The target is a family 16 glycosyl hydrolase from Micrococcaceae, possibly one domain of a larger protein.

Target sequence: MRTSDRDPKYHPVLILWPNNNTSPNCAEIDYAEGTSDTSKIKFFLHYACSGSNFQTQRAQTIDTTQWHNYAVQWTPSGITGYIDGVPWFTDTDPAHQPTAGMHQTIQLDWFPDGTATKPSQMQVDWVRVYA

Starting nanobody, numbered sequentially along the chain: QVQLVESGGGLVQAGGSLRLSCAASGRTSSNNPMAWFRQAPGKEREFVAAVYRRGYTYYADSVKGRFTISRDNAKNTVFLQMNSLKPEDTAVYYCAALFGPFYSTLAEDYAYWGQGTQVTVSS

Structure prediction before any mutation:
């Protein structure tokens, strides 16, 4: 995946989302998410439906205008996030693991704030899913 | 199942304020979009405001600057603070939940609905 020199209001997201739009722990794996800080990419793991302890996250400084391989491994032993084959996120807490089947989504989210938004692009070359 | 229960409606004079609450029960997440819609007599249900992933918000032009949507994830509750109320804000206000990783201003995209709370703004 890569982006143009995006407007900070456009957030690219690579997601594993629950197959039935919900799961017992409201699991969501955002294994590559751009935010308003265009110098970084984030990993978010959501694991609770309510309360203040509902997610964990990591940030990585990276040039998102270059092609990178963003990956996630989800196994019975835990979750590991990768950029270009290098691990950068790990969560092995059994309470944090998804309990339902999941599918991949690709999004470019727009968060308007009343200011002009410049044209922005997200490009994905390929997606591979291994069971 | 998800259940949504609105409260805080009532009668208020023009220029006044109300705060609506939507208590959600069941398996909702802070990343699921929650929205307020309203329906005046003889009109179609219209979008008012949404809160979605990372706490981002979106407003209909008719309420922007006057209404504020917020979410309390600890209580699984969404609020609509309505200031500078006008007679044209008179409607039944509905809370709705969209189960997906994206938001919408279209009522048909929302899976769960509350029963509504009446807001009446007198001139």
């Amino acid at each position: 995946m890569r982006t143009s020199d995006r407007d900070p209001k456009y957030h690219p997201v690579l997601i594993l989302w629950p197959n039935n739009n919900t799961s017992p722990n409201c699991a969501e794996i955002d294994y590559a998410e751009g935010t308003s800080d265009t110098s970084k990419i984030k990993f978010f793991l959501h694991y609770a439906c309510s309360g203040s302890n509902f997610q964990t996250q990591r940030a990585q400084t990276i040039d998102t205008t270059q092609w990178h391989n963003y990956a996630v491994q989800w196994t019975p032993s835990g979750i590991t996030g990768y950029i270009d084959g290098v691990p950068w996120f790990t969560d092995t807490d059994p309470a944090h693991q998804p309990t339902a089947g999941m599918h991949q989504t690709i999004q470019l989210d727009w968060f308007p704030d009343g200011t002009a938004t410049k044209p922005s692009q997200m490009q994905v070359d390929w997606v591979r899913v291994y069971a | 199942q998800v259940q949504l229960v609105e409260s805080g409606g009532g009668l208020v004079q023009a220029g006044g304020s109300l705060r609506l609450s939507c208590a959600a029960s069941g398996r909702t997440s802070s990343n699921n979009p929650m929205a307020w819609f309203r329906q005046a007599p003889g009109k179609e249900r219209e979008f008012v405001a949404a809160v979605y992933r990372r706490g981002y918000t979106y407003y209909a032009d008719s309420v922007k600057g006057r209404f504020t949507i917020s979410r309390d994830n600890a209580k699984n509750t969404v609020f609509l603070q309505m200031n500078s109320l006008k007679p044209e804000d008179t409607a039944v206000y509905y809370c709705a939940a969209l189960f997906g990783p994206f938001y919408s201003t279209l009522a048909e995209d929302y899976a769960y609905w509350g029963q509504g709370t009446q807001v009446t703004v007198s001139s």

All structures and changes in binding described here were computed, not measured.

The first design combined R53Y and R54P in the binder's CDR2. Arg53 had formed salt bridges with the target's Glu28, Asp30, Glu33 and Asp109. Arg54 had paired with the target's Asp30 and Glu33, rested on Phe44 and hydrogen-bonded to His46 and Gln55. The predicted consequence was greatly weakened binding. No reliable pose emerged, probably because both positive charges facing this acidic patch were gone.

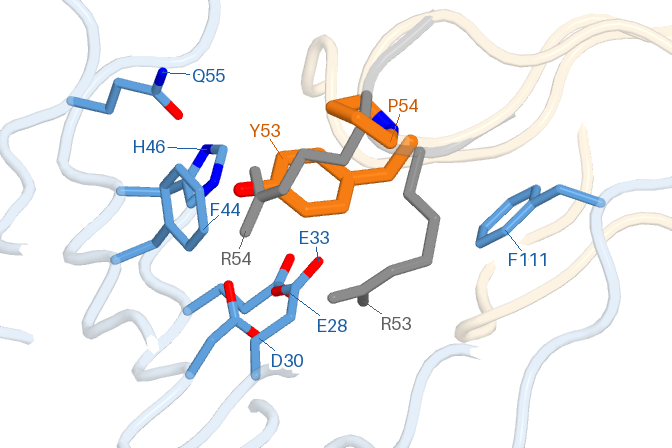
R53Y and R54P laid onto the baseline pose near target Glu28, Asp30 and Glu33, with old side chains gray, new ones orange and target residues blue. These views use one predicted model apiece and draw its polar contacts as dashes; the text counts only contacts that most of the models share.

R27Y replaced a CDR1 arginine that lay against the target's Pro24 and hydrogen-bonded through its backbone to Thr22. The variant was predicted to engage the target less strongly than the baseline, still the starting nanobody, did. Its placement was uncertain. A rigid ring may suit this target loop less well than a flexible arginine.

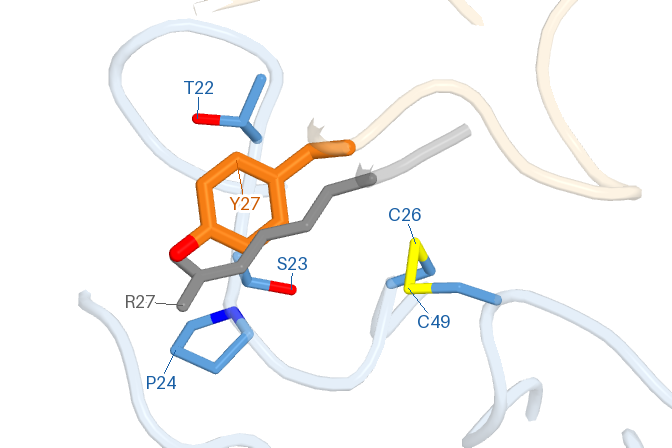
R27Y beside target Thr22, Pro24 and Cys26.

R53K exchanged the arginine that bridged the target's acids and touched its Val13 and Phe111. Swapped into the baseline, it impaired predicted binding. The pose became unreliable even though the charge was kept. Lysine is shorter and ends in a compact amine, so it probably cannot span the carboxylates as arginine's broad guanidinium group does.

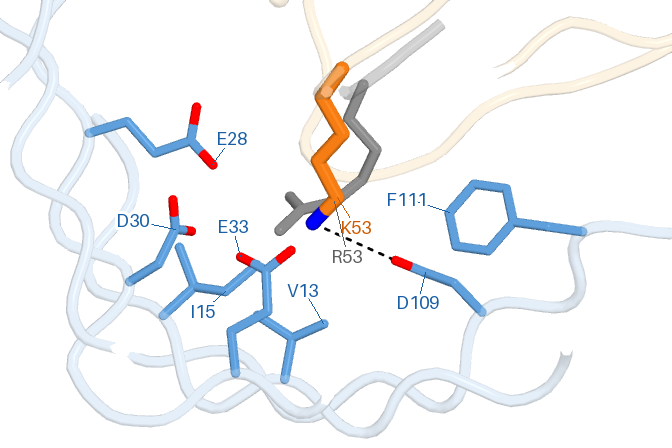
R53K among target Glu28, Asp30, Glu33 and Asp109.

Y52R and R53F altered neighbouring CDR2 residues: Tyr52, which leaned on the target's Phe111, and the salt-bridging Arg53. In silico, the pair lowered affinity sharply. No dependable complex was found. An arginine one position earlier apparently could not stand in for Arg53, though the loss of the tyrosine may also have mattered.

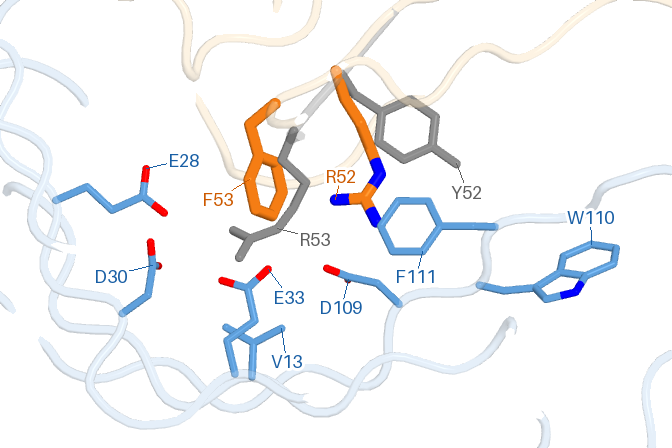
Y52R and R53F laid onto the baseline pose near target Asp30, Asp109 and Phe111.

R54P was then tried alone, replacing the arginine that reached the target's Asp30, Glu33, His46 and Gln55. The predicted consequence was much weaker binding, without a settled pose. Arg53 was therefore not enough to rescue it. Proline removes the charge and hydrogen-bond donors and also constrains the backbone, and either effect could be responsible.

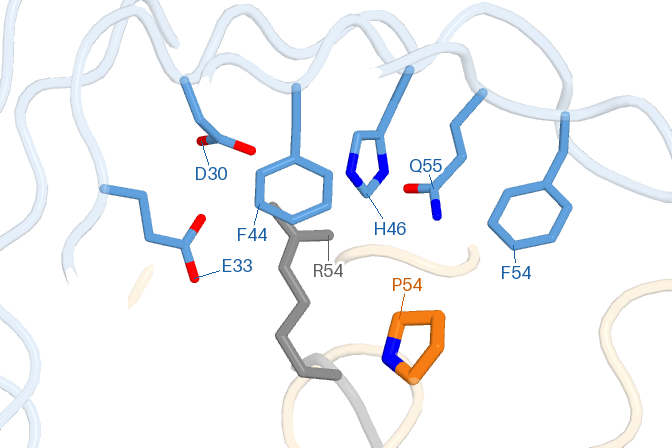
R54P near target Asp30, Glu33, Phe44, His46 and Gln55.

The next design joined S29V in CDR1 to P101F in CDR3. Ser29 had touched the target's Cys26, while Pro101 had nestled against Ile15, Trp17 and Gln107, with a backbone hydrogen bond to Gln107. The variant was predicted to bind far less strongly than the baseline. It could not be placed with confidence. Phenylalanine may have crowded the proline's niche, but the valine's share is unknown.

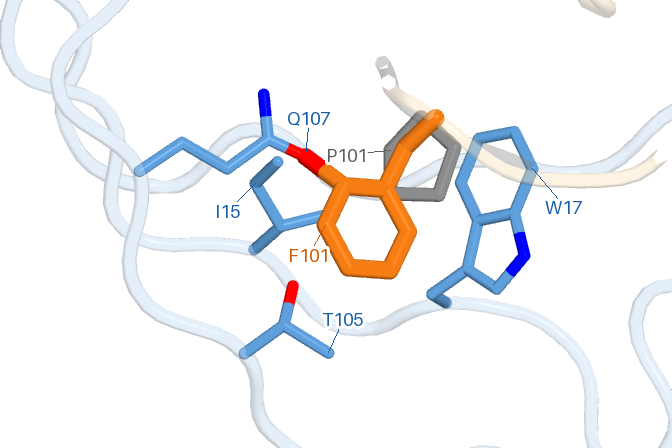
P101F beside target Ile15, Trp17 and Gln107.

R53A came with G100R, changing the acid-bound Arg53 and a CDR3 glycine that grazed the target's Trp17. Swapped into the baseline, they severely impaired predicted binding. No convincing pose remained. Alanine cannot form salt bridges, and a new arginine in another loop apparently offered no substitute.

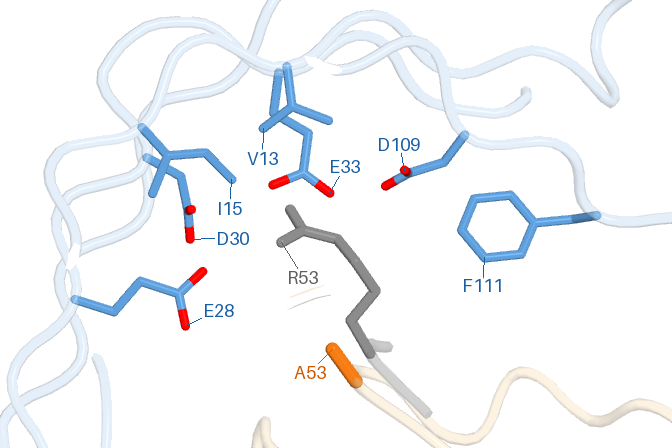
R53A laid onto the baseline pose near target Glu28, Asp30, Glu33 and Asp109.

R54H and L98R changed the arginine paired with the target's Asp30 and Glu33, and a CDR3 leucine with no lasting target contact. In silico, affinity fell, and the binder's position was unresolved. Histidine is short and mostly neutral, so it would be a poor partner for those acids, although L98R may have contributed.

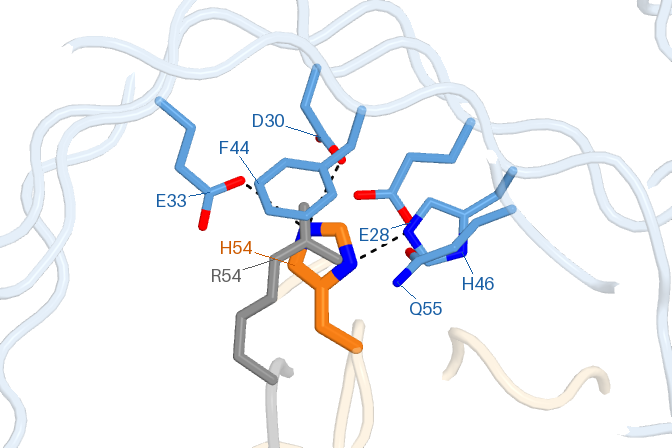
R54H near target Asp30, Glu33, His46 and Gln55.

S29K was paired with R53K, altering the serine against the target's Cys26 and the arginine in its acidic patch. The predicted consequence was weakened binding, again with no trustworthy pose. This resembled R53K alone, so the extra lysine brought no evident rescue.

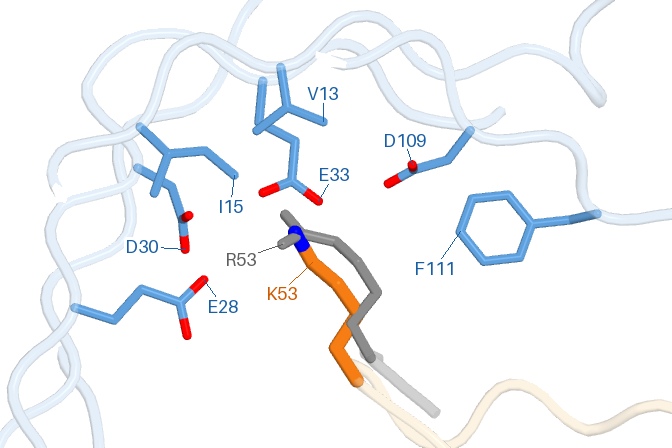
R53K near target Val13, Glu28, Asp30, Glu33 and Asp109.

T28I replaced a CDR1 threonine that only brushed the target's Cys26 and Cys49. The variant was predicted to engage the target more strongly than the baseline did, and became the new baseline. Ile28 made equally little contact, but its surroundings rearranged. The binder's Ser29 gained contact with target Cys49, and Ser30 replaced Asn31 and Arg54 as hydrogen-bond partner to target His46. A backbone hydrogen bond to target Gly51 passed from framework Asn73 to Ala74. The benefit may have come indirectly, from how the loop sat.

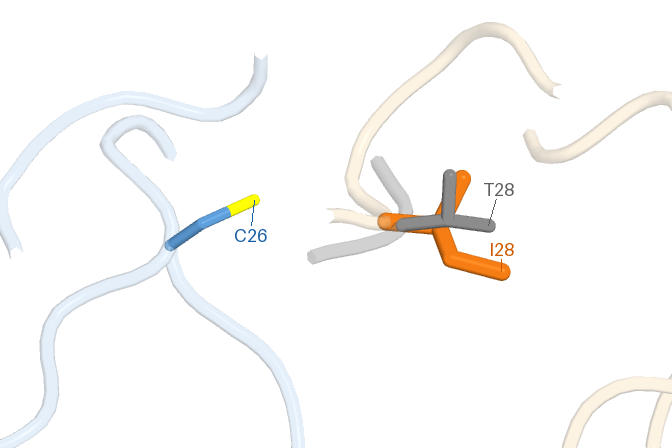
T28I beside target Cys26.

Y52F and G100D changed the tyrosine on the target's Phe111 and the glycine skimming its Trp17 and Asn21. Swapped into the baseline, they strongly impaired predicted binding. The binder shifted, Phe52 kept no steady contact, and Asp100 just grazed target Trp17. Hydrogen bonds to the target's His46 and Gln55 disappeared. A carboxylate may be unwelcome near this acidic site, but the missing tyrosine hydroxyl could also be to blame.

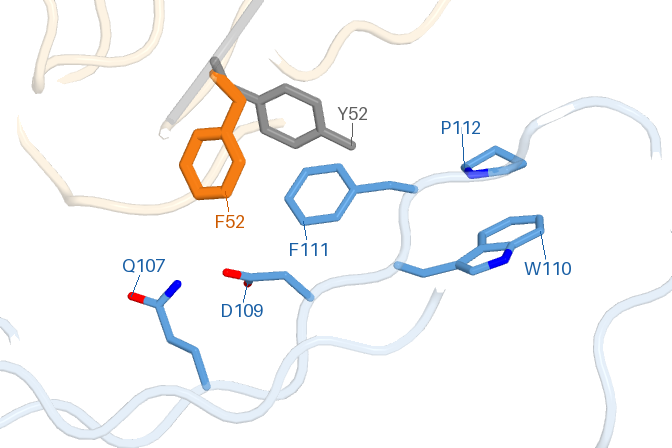
Y52F near target Asp109, Phe111 and Pro112.

S30F and Y56Q replaced a CDR1 serine hydrogen-bonded to the target's His46 and a CDR2 tyrosine lying against its His11 and Phe111. In silico, they lowered affinity. Phe30 pressed against target His46 and Phe54, while Gln56 retained only Phe111. The binder's Arg54 traded its hydrogen bond to Gln55 for one to His46, and the framework lost its holds on target Phe54 and Gly51. The bulky ring may have pushed the framework away, though neither swap was tested alone.

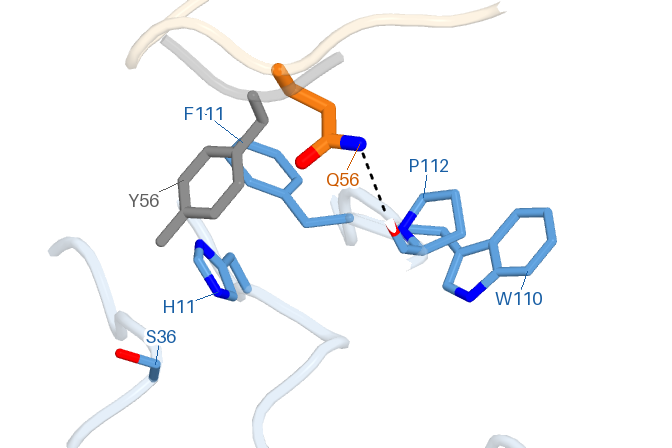
Y56Q near target His11, Phe111 and Pro112.

G26T and R53Q altered a CDR1 glycine at the fringe of the target's Cys49 and the arginine among its acids. The predicted consequence was a large loss of binding, with no clear pose. Glutamine can donate hydrogen bonds but lacks arginine's charge and reach, a likely explanation even if losing the glycine also mattered.

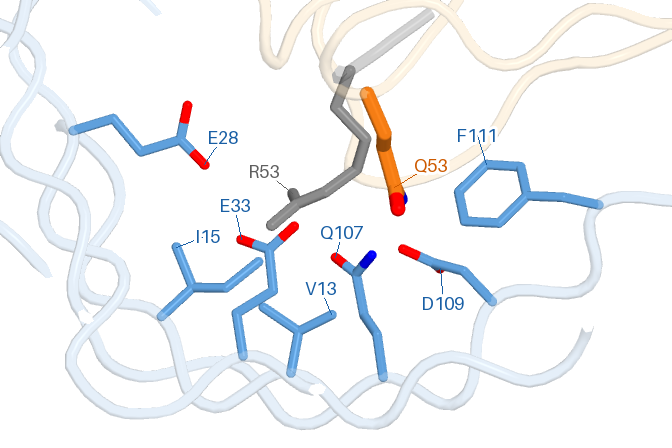
R53Q laid onto the baseline pose near target Glu28, Glu33 and Asp109.

F99L and A111D both lay in CDR3. Phe99 had rested on the target's Asn21 and Thr22, with a backbone hydrogen bond to Asn21, while Ala111 had no persistent contact. The variant was predicted to bind more strongly than the baseline, and both swaps were carried forward. Leu99 touched only target Thr22, Asp111 stayed clear of the target, and the binder's Ser30 lost its hydrogen bond to His46. These contacts do not explain the gain, but they suggest the aromatic ring was dispensable.

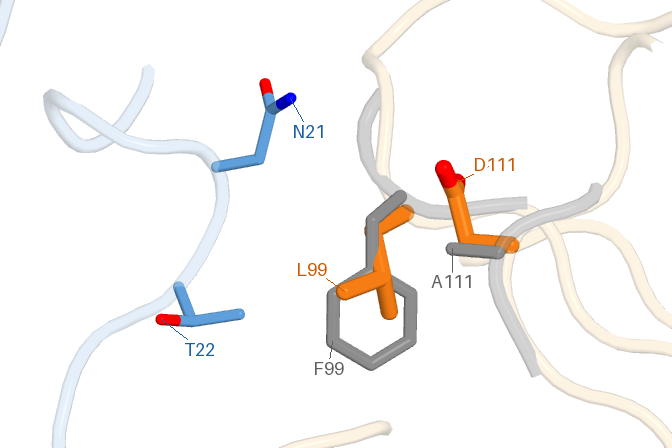
F99L and A111D, with target Asn21 and Thr22.

R53H and Y56H put histidines in place of the salt-bridging arginine and the tyrosine on the target's His11 and Phe111. Swapped into the baseline, they greatly impaired predicted binding. The complex had no well-defined arrangement. A short, mostly uncharged ring at position 53 would probably leave the target's carboxylates without their partner.

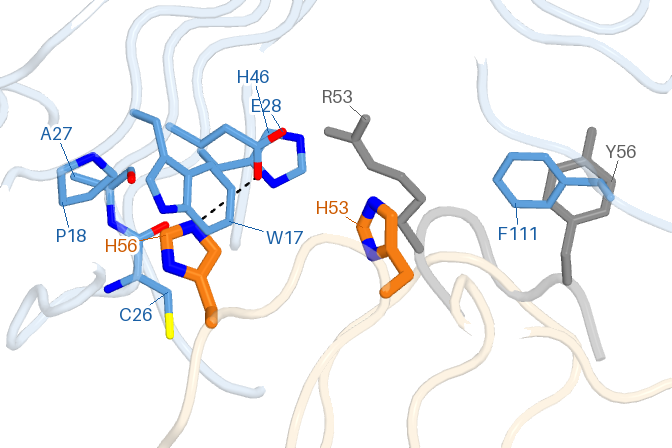
R53H and Y56H, with target Trp17, Glu28, His46 and Phe111.

S30P replaced a serine that by then only lightly touched the target's His46 and Phe54. In silico, it lowered affinity. Pro30 settled against target Cys49 and Phe54, and the binder's Asn31 and Arg54 regained hydrogen bonds to His46. However, Asn31 lost its hold on target Glu28, and Ser29 left Cys49. Proline may have bent CDR1 in a way that cost more than the new contacts returned.

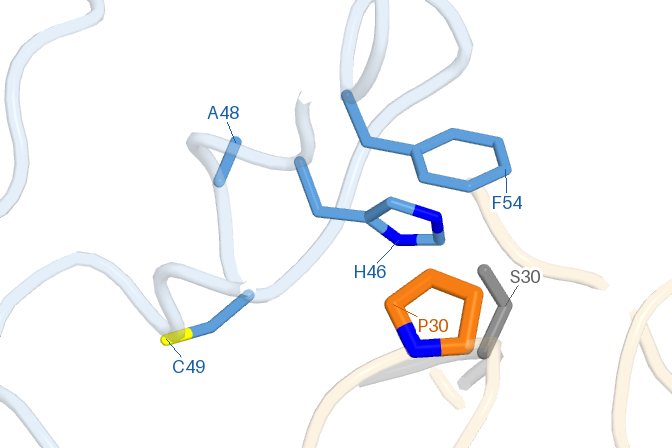
S30P near target His46, Cys49 and Phe54.

Y56H was next combined with Y103Q. Tyr56 had touched the target's His11 and Phe111, while Tyr103 in CDR3 had lain against Asp109 and hydrogen-bonded to the backbone of Trp110. The predicted consequence was strengthened binding, and this design became the baseline. His56 kept target Phe111, and Gln103 contacted both Asp109 and Phe111. The binder's Leu99 moved from target Thr22 to Asn21, and Arg27 also left Thr22. Smaller polar side chains may fit better around Phe111, though neither swap can take the credit alone. The tolerance of His56 here points to R53H as the likelier cause of the earlier pair's loss.

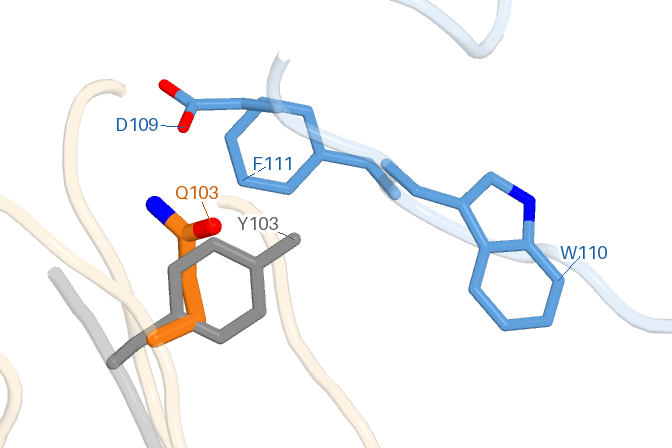
Y103Q beside target Asp109, Trp110 and Phe111.

F102S replaced a CDR3 phenylalanine that made only glancing contact with the target's Gln107. The variant was predicted to engage the target less strongly than the baseline did. Ser102 had no steady contact. The binder's Gln103 exchanged its contact with target Asp109 for a hydrogen bond to the Trp110 backbone, and Leu99 slid back to Thr22. The ring may have helped by bracing CDR3.

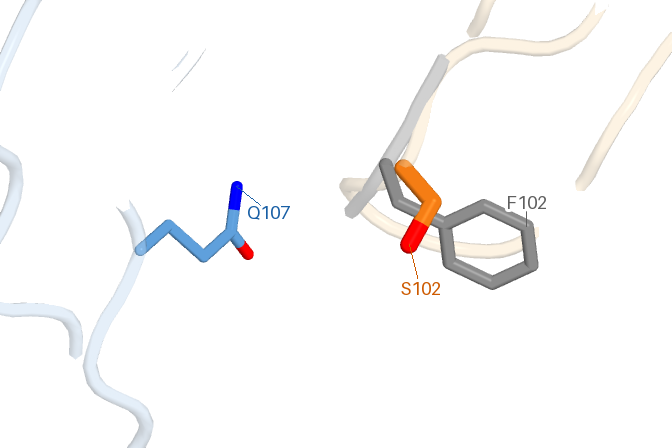
F102S near target Gln107.

The best design overall carried T28I, Y56H, F99L, Y103Q and A111D. It was predicted to bind far better than the starting nanobody, with a confidently modelled interface.

Final sequence: QVQLVESGGGLVQAGGSLRLSCAASGRISSNNPMAWFRQAPGKEREFVAAVYRRGHTYYADSVKGRFTISRDNAKNTVFLQMNSLKPEDTAVYYCAALLGPFQSTLAEDYDYWGQGTQVTVSS

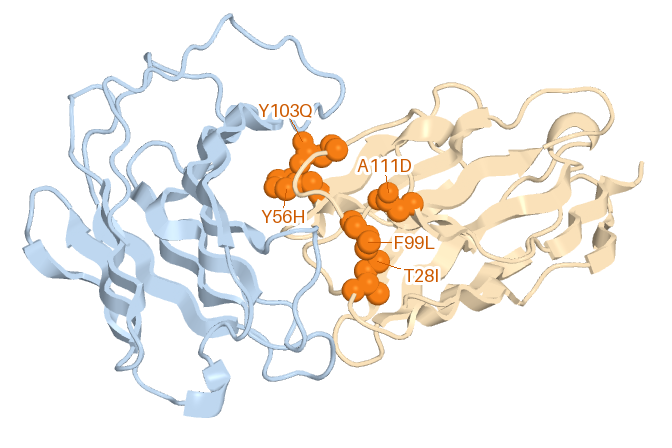
The final complex, with the target pale blue, the binder pale orange and the side chains changed from the start as orange spheres.

Above all, the predictions favor arginines at binder positions 53 and 54, facing the target's Glu28, Asp30 and Glu33. Every design that replaced either fared worse, even with lysine at 53. Around this core, they favor Asn31 hydrogen-bonded to target Glu28, Pro101 against Trp17 and Gln107, and Tyr52, His56 and Gln103 gathered on Phe111, with Tyr58 on Pro112. At the edges, Arg27 met target Pro24, Ser29 met Cys26 and Cys49, Leu99 met Asn21, and framework Asn73, Ala74 and Asn76 held the loop from Cys49 to Phe54.

The predictions also favor isoleucine at binder position 28 and phenylalanine at 102, perhaps because they shape their loops. They argue against tyrosine at 27 and proline at 30 or 54. Less certainly, since these swaps came in pairs, they discourage bulk at 30 or 101 and charge at 100.